The starting design is an antibody Fv whose heavy and light chain loops sit against a DUF424 domain-containing protein from Euryarchaeota. All structures and binding effects here are model predictions, so experiments might show something different.

Target sequence: MYLKIHNIPGQGSILAACDAELMGKTLTSPLCDVEIDPSFYGDTRATEEELLAALADVCSANLMGKRVCDIAIKAGLLEIESCLLIEGVPHAQIYGV

Starting design: VH: EVQLVQSGAEVKKPGSSVKVSCKASGGNFRKLAISWVRQAPGQGLEWMGAIFLPFDSIDYAQKFQGRVTITADESTSTAYMELSSLRSEDTAVYYCARGILGSGGLDYWGQGTLVTVSS VL: NFMLTQPHSVSESPGKTVTISCTRSSGSITYTGVQWYQQRPGSAPTTVIYENNKRPSGVPDRFSGSIDSSSNSASLTISGLKTEDEADYYCQSLDDIIYVVIFGGGTKLTVL

The two are predicted to dock like this:
Amino acid sequence: MYLKIHNIPGQGSILAACDAELMGKTLTSPLCDVEIDPSFYGDTRATEEELLAALADVCSANLMGKRVCDIAIKAGLLEIESCLLIEGVPHAQIYGV
Amino acid sequence: EVQLVQSGAEVKKPGSSVKVSCKASGGNFRKLAISWVRQAPGQGLEWMGAIFLPFDSIDYAQKFQGRVTITADESTSTAYMELSSLRSEDTAVYYCARGILGSGGLDYWGQGTLVTVSS
Amino acid sequence: NFMLTQPHSVSESPGKTVTISCTRSSGSITYTGVQWYQQRPGSAPTTVIYENNKRPSGVPDRFSGSIDSSSNSASLTISGLKTEDEADYYCQSLDDIIYVVIFGGGTKLTVL
């Protein structure tokens, strides 16, 4: 997977994480196209352990992909029902981690 | 815990198809990932694909793409694997197992289904 | 995709210690972790180690797992060998670039 922590003044930290298979792809929804870009999701490979540690340290998270979403669900940080499917790819935003 | 019970052994002719069932109990079927693994006689384990029920998504190993179809029926808590255009080298024990998406690990296995392809 | 390489067979005497290696051919072995399965003849595999070094409930503590990132390998160590440990052992990891579960070729453990 990939992950990146964005430190935004006045808004705290935001985790962006995605499945490795999604990097560089564009997903199409009825409303818009979603580009899986390394500037937002990071360009350095990360482990499940690093994702869990980052989720514990941030104010919010943006997760893209079945693997990153499943890790958060099993950690009790995300409900399956909170995931939106974009071209069959689950996407979730977690607030107040 | 989760228990997986598979359909019985089958004998098939080359060119036919086989559909193996895997009934889950002891958990929430909608939250499962079910992988399919085969083992030819005297050979190692070979992953064929998986269905990820929470997200209604399916991945197939490239070797089986186009010949394998994985499905599920929530009303019966049963997953299915269908392998088409059978050949003698498809003779194997076919296992279903509960998958862990994060690691790809398989922590509960069905008893296996022997499929024999003979002319 | 990567390959996981195991020795074809290992043997050791009861009461001794054996180590089974599992080497990943490309990409870091630390990316997705390693599982180990035991398979006795005529039976389905069972997990003896998951997530590199964790034991499922009911697996004796004489089974242990480790990772060596410098050699890009995992190891299953069985101490105090018993005749009942005679089985095939498989390592497994995940290729997360394309979601594919990869097994090692398997190692036959003989207890003499």

Each chain is numbered sequentially, and binder residues are marked heavy or light. Around target K66, which lies in a helix, heavy D59 forms a salt bridge while heavy F52, F55 and L101 and light Y99 provide packing. Neighbouring target R67 meets light L94, light D96 and heavy G102. Farther out, heavy K31 and P54 rest on target I80, and light Y31 lies against target R45.

Pick the right word for the light Y31T variant's predicted binding: stronger or weaker? Weaker, by a wide margin. In the starting design, our first baseline, this CDR-L1 tyrosine leans on R45 in a target loop. With threonine, the model cannot place the antibody reliably. A short, branched side chain probably cannot replace the broad face that a ring offers an arginine. The edit is dropped.

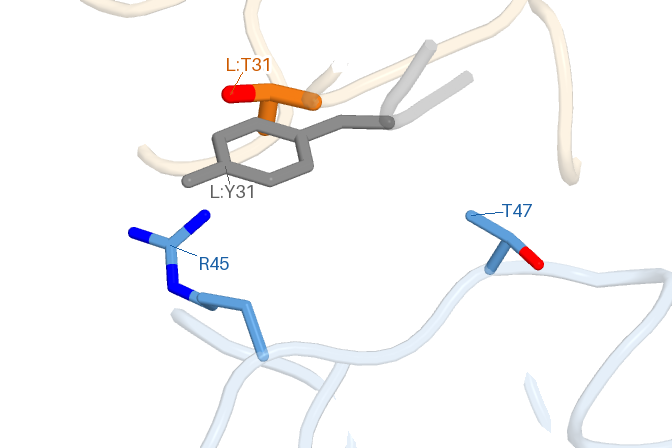
Light Y31T is shown near target R45 and T47, with the old side chain gray, the new one orange and target residues blue. Each close-up shows one of several predicted models, with close polar atoms joined by dashes; the description keeps to bonds found in a majority of the models.

Could you say whether the variant with heavy K31M, heavy F55K and light I97R is expected to keep, gain or lose binding? It is likely to lose a great deal. Originally, heavy K31 touches target I80, heavy F55 nestles among target K66, C83, L85 and P90, and light I97 grazes target A20, E21 and R45. The variant has no dependable pose. Lysine may suit a largely nonpolar patch beside target K66 poorly, but no single edit can be blamed. None is kept.

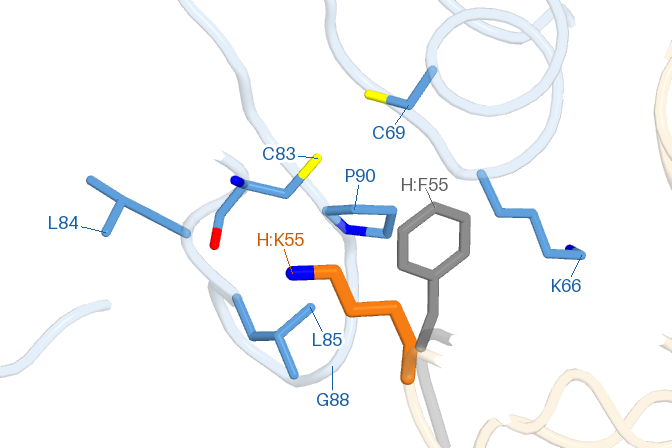
Heavy F55K is overlaid on the earlier design's pose, beside target K66, C83, L85 and P90.

Does heavy F55W leave binding unchanged? No, predicted binding goes down. Tryptophan keeps this CDR-H2 position aromatic but is bulkier than the phenylalanine lying against target K66, C83, L85 and P90. The variant's placement is too uncertain for contacts to explain the loss in this background. The baseline stands.

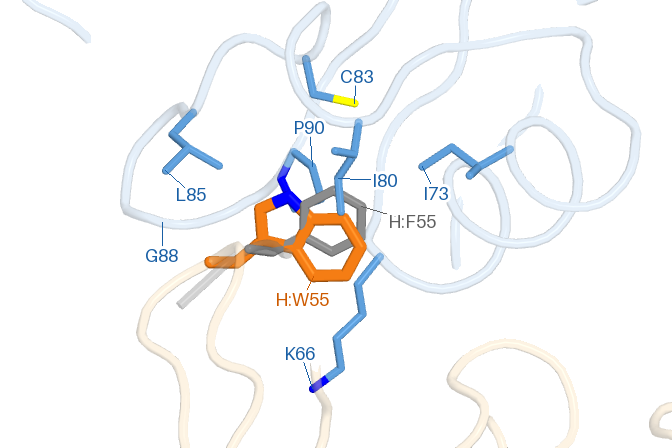
Heavy F55W appears with target K66, I80, C83, L85 and P90.

How would you characterise the impact of light D96L on the bound state? The modelled complex is greatly destabilised. This CDR-L3 aspartate forms salt bridges with target R45 and R67 and a hydrogen bond to the backbone of target M1. Leucine can supply neither kind of interaction, which plausibly explains why no convincing pose emerges. Aspartate stays.

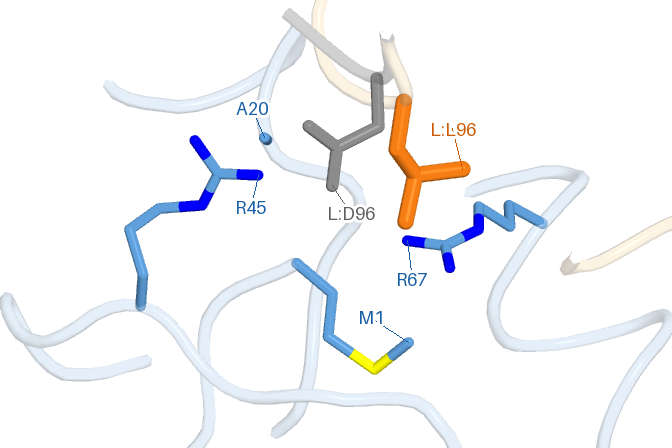
Light D96L is laid onto the earlier design's pose, among target M1, A20, R45 and R67.

Tell me plainly: does heavy K31E help or harm predicted binding? Neither, really. Lysine and glutamate in this CDR-H1 position both rest on target I80. Since reversing the charge makes little difference, the contact here probably depends on the carbon stretch that both side chains have. The baseline keeps its lysine.

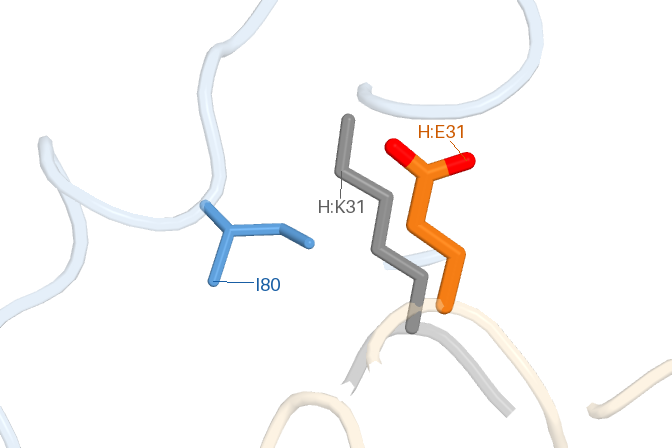
Heavy K31E is drawn next to target I80.

Would you expect heavy D59Q to loosen the antibody's hold? Yes, the predicted hold loosens sharply. The CDR-H2 aspartate pairs with target K66, whereas the glutamine variant finds no well-defined position on the target. Glutamine is polar but longer and neutral, so losing the salt bridge is a likely cause. The edit is set aside.

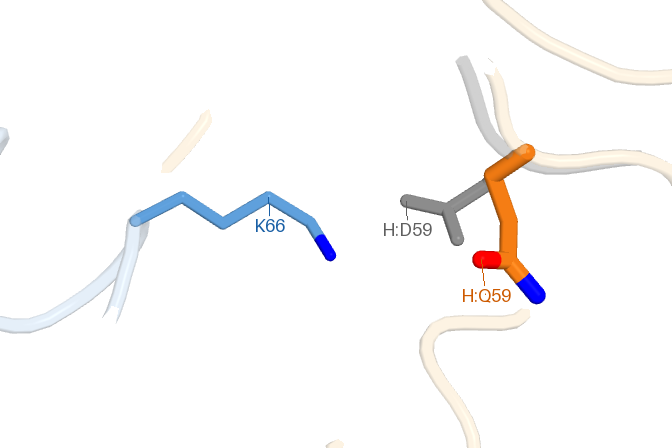
Heavy D59Q is shown with target K66.

With heavy L101V, light I97V and light V100N together, is predicted binding stronger or weaker? Stronger. In CDR-H3, heavy V101 lies against target K66 and D70, as leucine does. In CDR-L3, light V97 still only brushes target A20, E21 and R45, and light position 100 makes no lasting contact either way. Elsewhere, heavy K31 gains a salt bridge with target E81. That may contribute, but the contacts do not reveal which edit matters. All three enter the baseline.

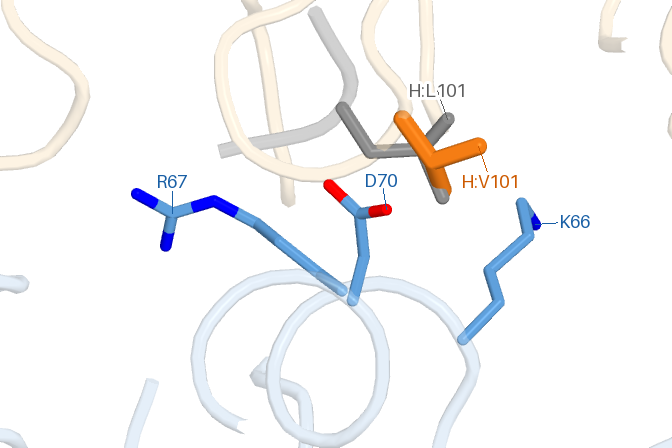
Heavy L101V appears beside target K66, R67 and D70.

Is the light Y99D variant expected to keep, gain or lose binding? It is likely to lose binding. The CDR-L3 tyrosine packs against target K66. Aspartate instead forms salt bridges with target K66 and R67, but it also approaches negatively charged target E21, and heavy K31 loses its bridge to target E81. Repulsion and lost contacts seem to outweigh the new pairings, and the edit is dropped.

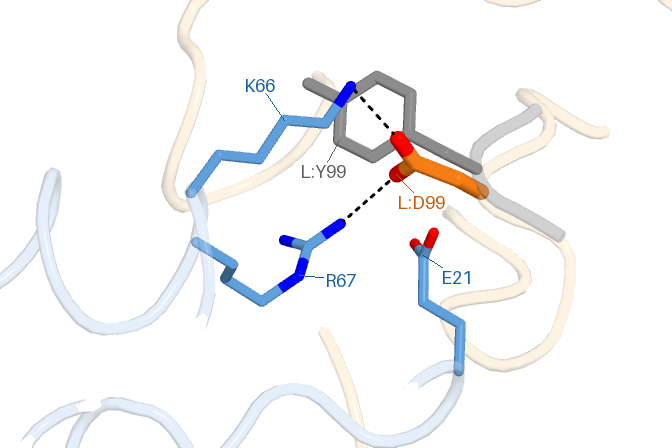
Light Y99D is drawn among target E21, K66 and R67.

Does light Y31R leave binding as it is? No, computed binding falls steeply. In this baseline, the tyrosine lies against target R45 and has a backbone hydrogen bond with target R67. The variant yields no trustworthy pose. An added positive charge near those arginines may be unwelcome, though the similar result with threonine suggests that losing the ring could be enough. Tyrosine remains.

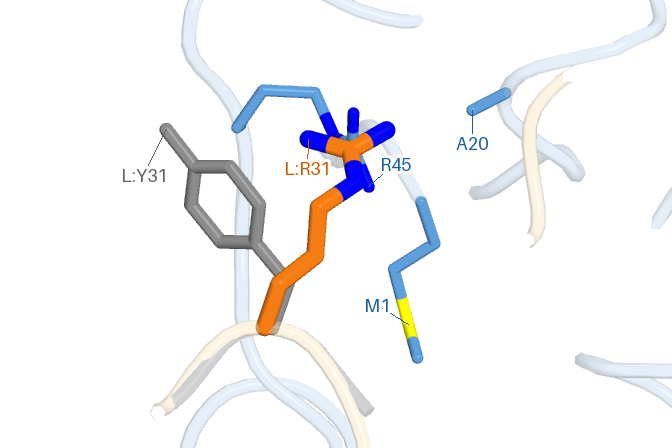
Light Y31R is superimposed on the earlier design's pose, near target M1, A20 and R45.

What impact does heavy D59S have on the bound state? It is predicted to be strongly destabilised. Serine is short and uncharged, so it cannot reproduce the aspartate's salt bridge to target K66, and the antibody's placement becomes uncertain. A small hydroxyl appears to be no substitute for the carboxylate. The baseline is unchanged.

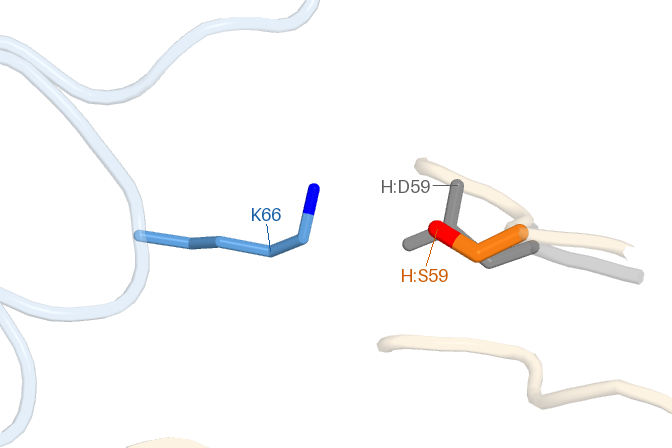
Heavy D59S is shown beside target K66.

Plainly put, does heavy D59Q help or harm binding in the current baseline? It harms predicted binding severely, as it does in the starting design. Again the charged partner of target K66 is removed, and no reliable pose results. Together with the serine trial, this points to a need for negative charge here. Aspartate is retained.

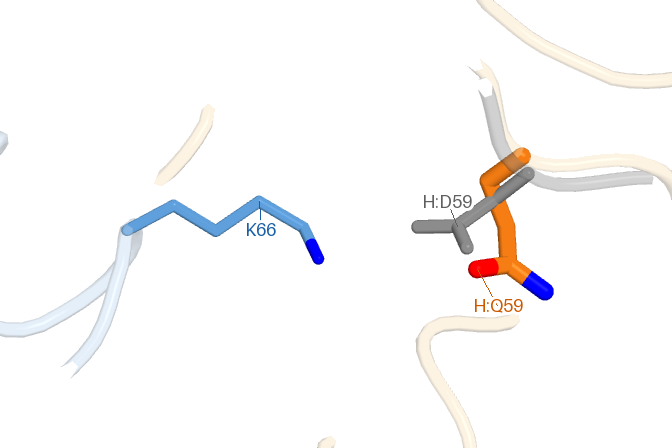
Heavy D59Q appears next to target K66.

Would you expect heavy F55W to loosen the current baseline's hold? No, it tightens the modelled hold. Tryptophan packs against target K66, L85 and P90, the same partners phenylalanine has in this baseline. Its larger ring may cover them more fully, yet the same edit is unfavourable in the starting design. The backgrounds differ only by heavy L101V, light I97V and light V100N, so the benefit apparently depends on one or more of these, in a way the contacts do not explain. Heavy F55W joins the baseline.

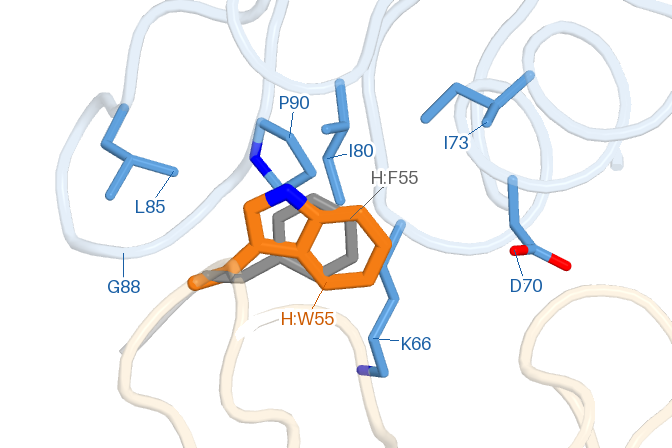
Heavy F55W is drawn with target K66, I73, I80, L85 and P90.

Which word fits predicted binding after light T30G, light L94Y and light Y99N: stronger or weaker? Much weaker. Beforehand, light T30 skims target T47, light L94 presses on target R67, and light Y99 covers target K66 and R67. Afterwards, the model settles on no clear arrangement. Glycine might loosen CDR-L1, tyrosine might crowd the arginine, and asparagine gives up an aromatic surface, but this trial cannot separate those effects. All three are discarded.

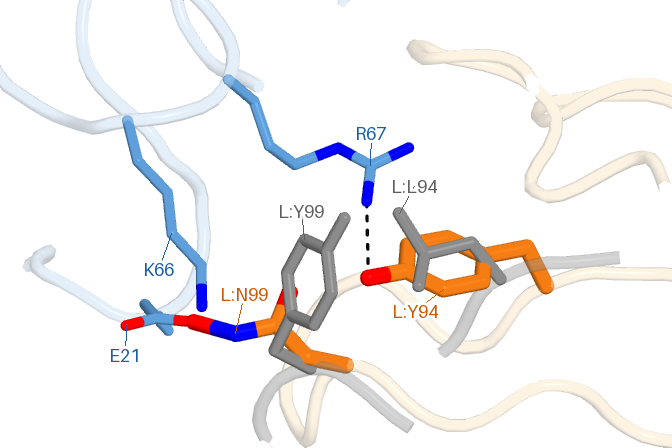
Light Y99N and light L94Y are shown near target E21, K66 and R67.

Should we expect the heavy G102S variant to keep, gain or lose binding? It is likely to gain binding. The CDR-H3 glycine has backbone hydrogen bonds with target R67 and D70. Serine preserves these, adds hydrogen bonds to target D70 and K74, and packs against target D70 and I71. A small polar side chain seems to suit this helix well enough to offset changes elsewhere: heavy I100 loses its packing against target K74, and heavy D59 comes near like-charged target E21. The edit is carried forward.

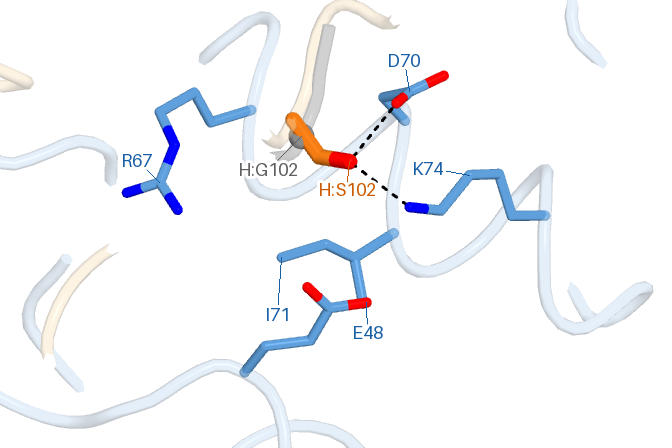
Heavy G102S appears with target R67, D70, I71 and K74.

Do heavy I100L, light Y31F and light V97I together leave binding unchanged? No, predicted binding drops. Heavy position 100 loses its faint contact with target D70 and K74. Light F31 still lies against target R45, and light I97 grazes the same residues as valine. These small differences do not clearly explain the decline or single out an edit. None is adopted.

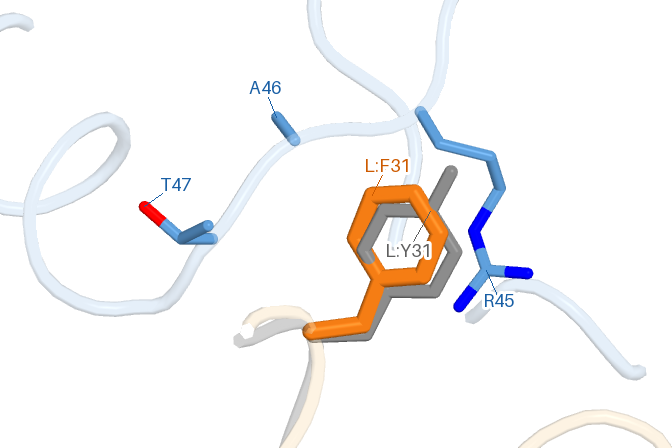
Light Y31F is drawn beside target R45, A46 and T47.

The best design overall carries heavy F55W, L101V and G102S with light I97V and V100N. Its interface is modelled with confidence, and its predicted binding is far better than the starting design's.

Final design: VH: EVQLVQSGAEVKKPGSSVKVSCKASGGNFRKLAISWVRQAPGQGLEWMGAIFLPWDSIDYAQKFQGRVTITADESTSTAYMELSSLRSEDTAVYYCARGIVSSGGLDYWGQGTLVTVSS VL: NFMLTQPHSVSESPGKTVTISCTRSSGSITYTGVQWYQQRPGSAPTTVIYENNKRPSGVPDRFSGSIDSSSNSASLTISGLKTEDEADYYCQSLDDVIYNVIFGGGTKLTVL

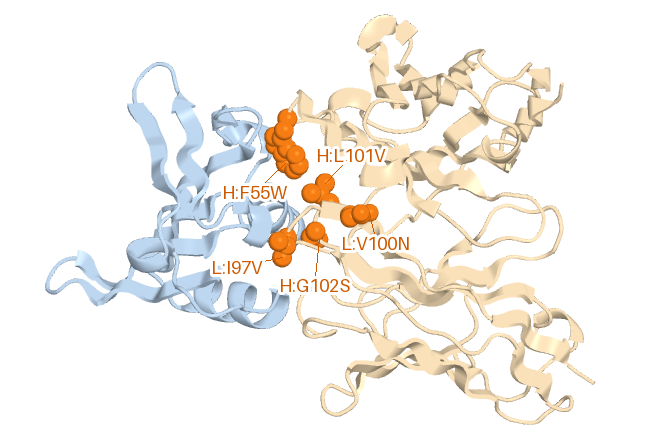
The whole final complex is shown with the target pale blue, the binder pale orange and side chains that differ from the start as orange spheres.

For this target, the predictions favour well-placed acidic side chains surrounded by packing: aspartate at heavy 59 for target K66, and aspartate at light 96 for target R45 and R67. They favour tyrosine at light 31 against target R45, and at light 99 against target K66 and R67. Heavy 55 suits an aromatic ring over target L85 and P90, with tryptophan preferred only in the background containing heavy V101, light V97 and light N100. At heavy 102, they favour a small hydrogen-bonding serine that reaches target D70 and K74.

The predictions argue against neutralising either aspartate, replacing light Y31 with threonine or arginine, and, less certainly, putting lysine at heavy 55. They also discourage adding acid wherever a positive charge is in reach: at light 99, close to target E21, aromatic packing fares better than new salt bridges.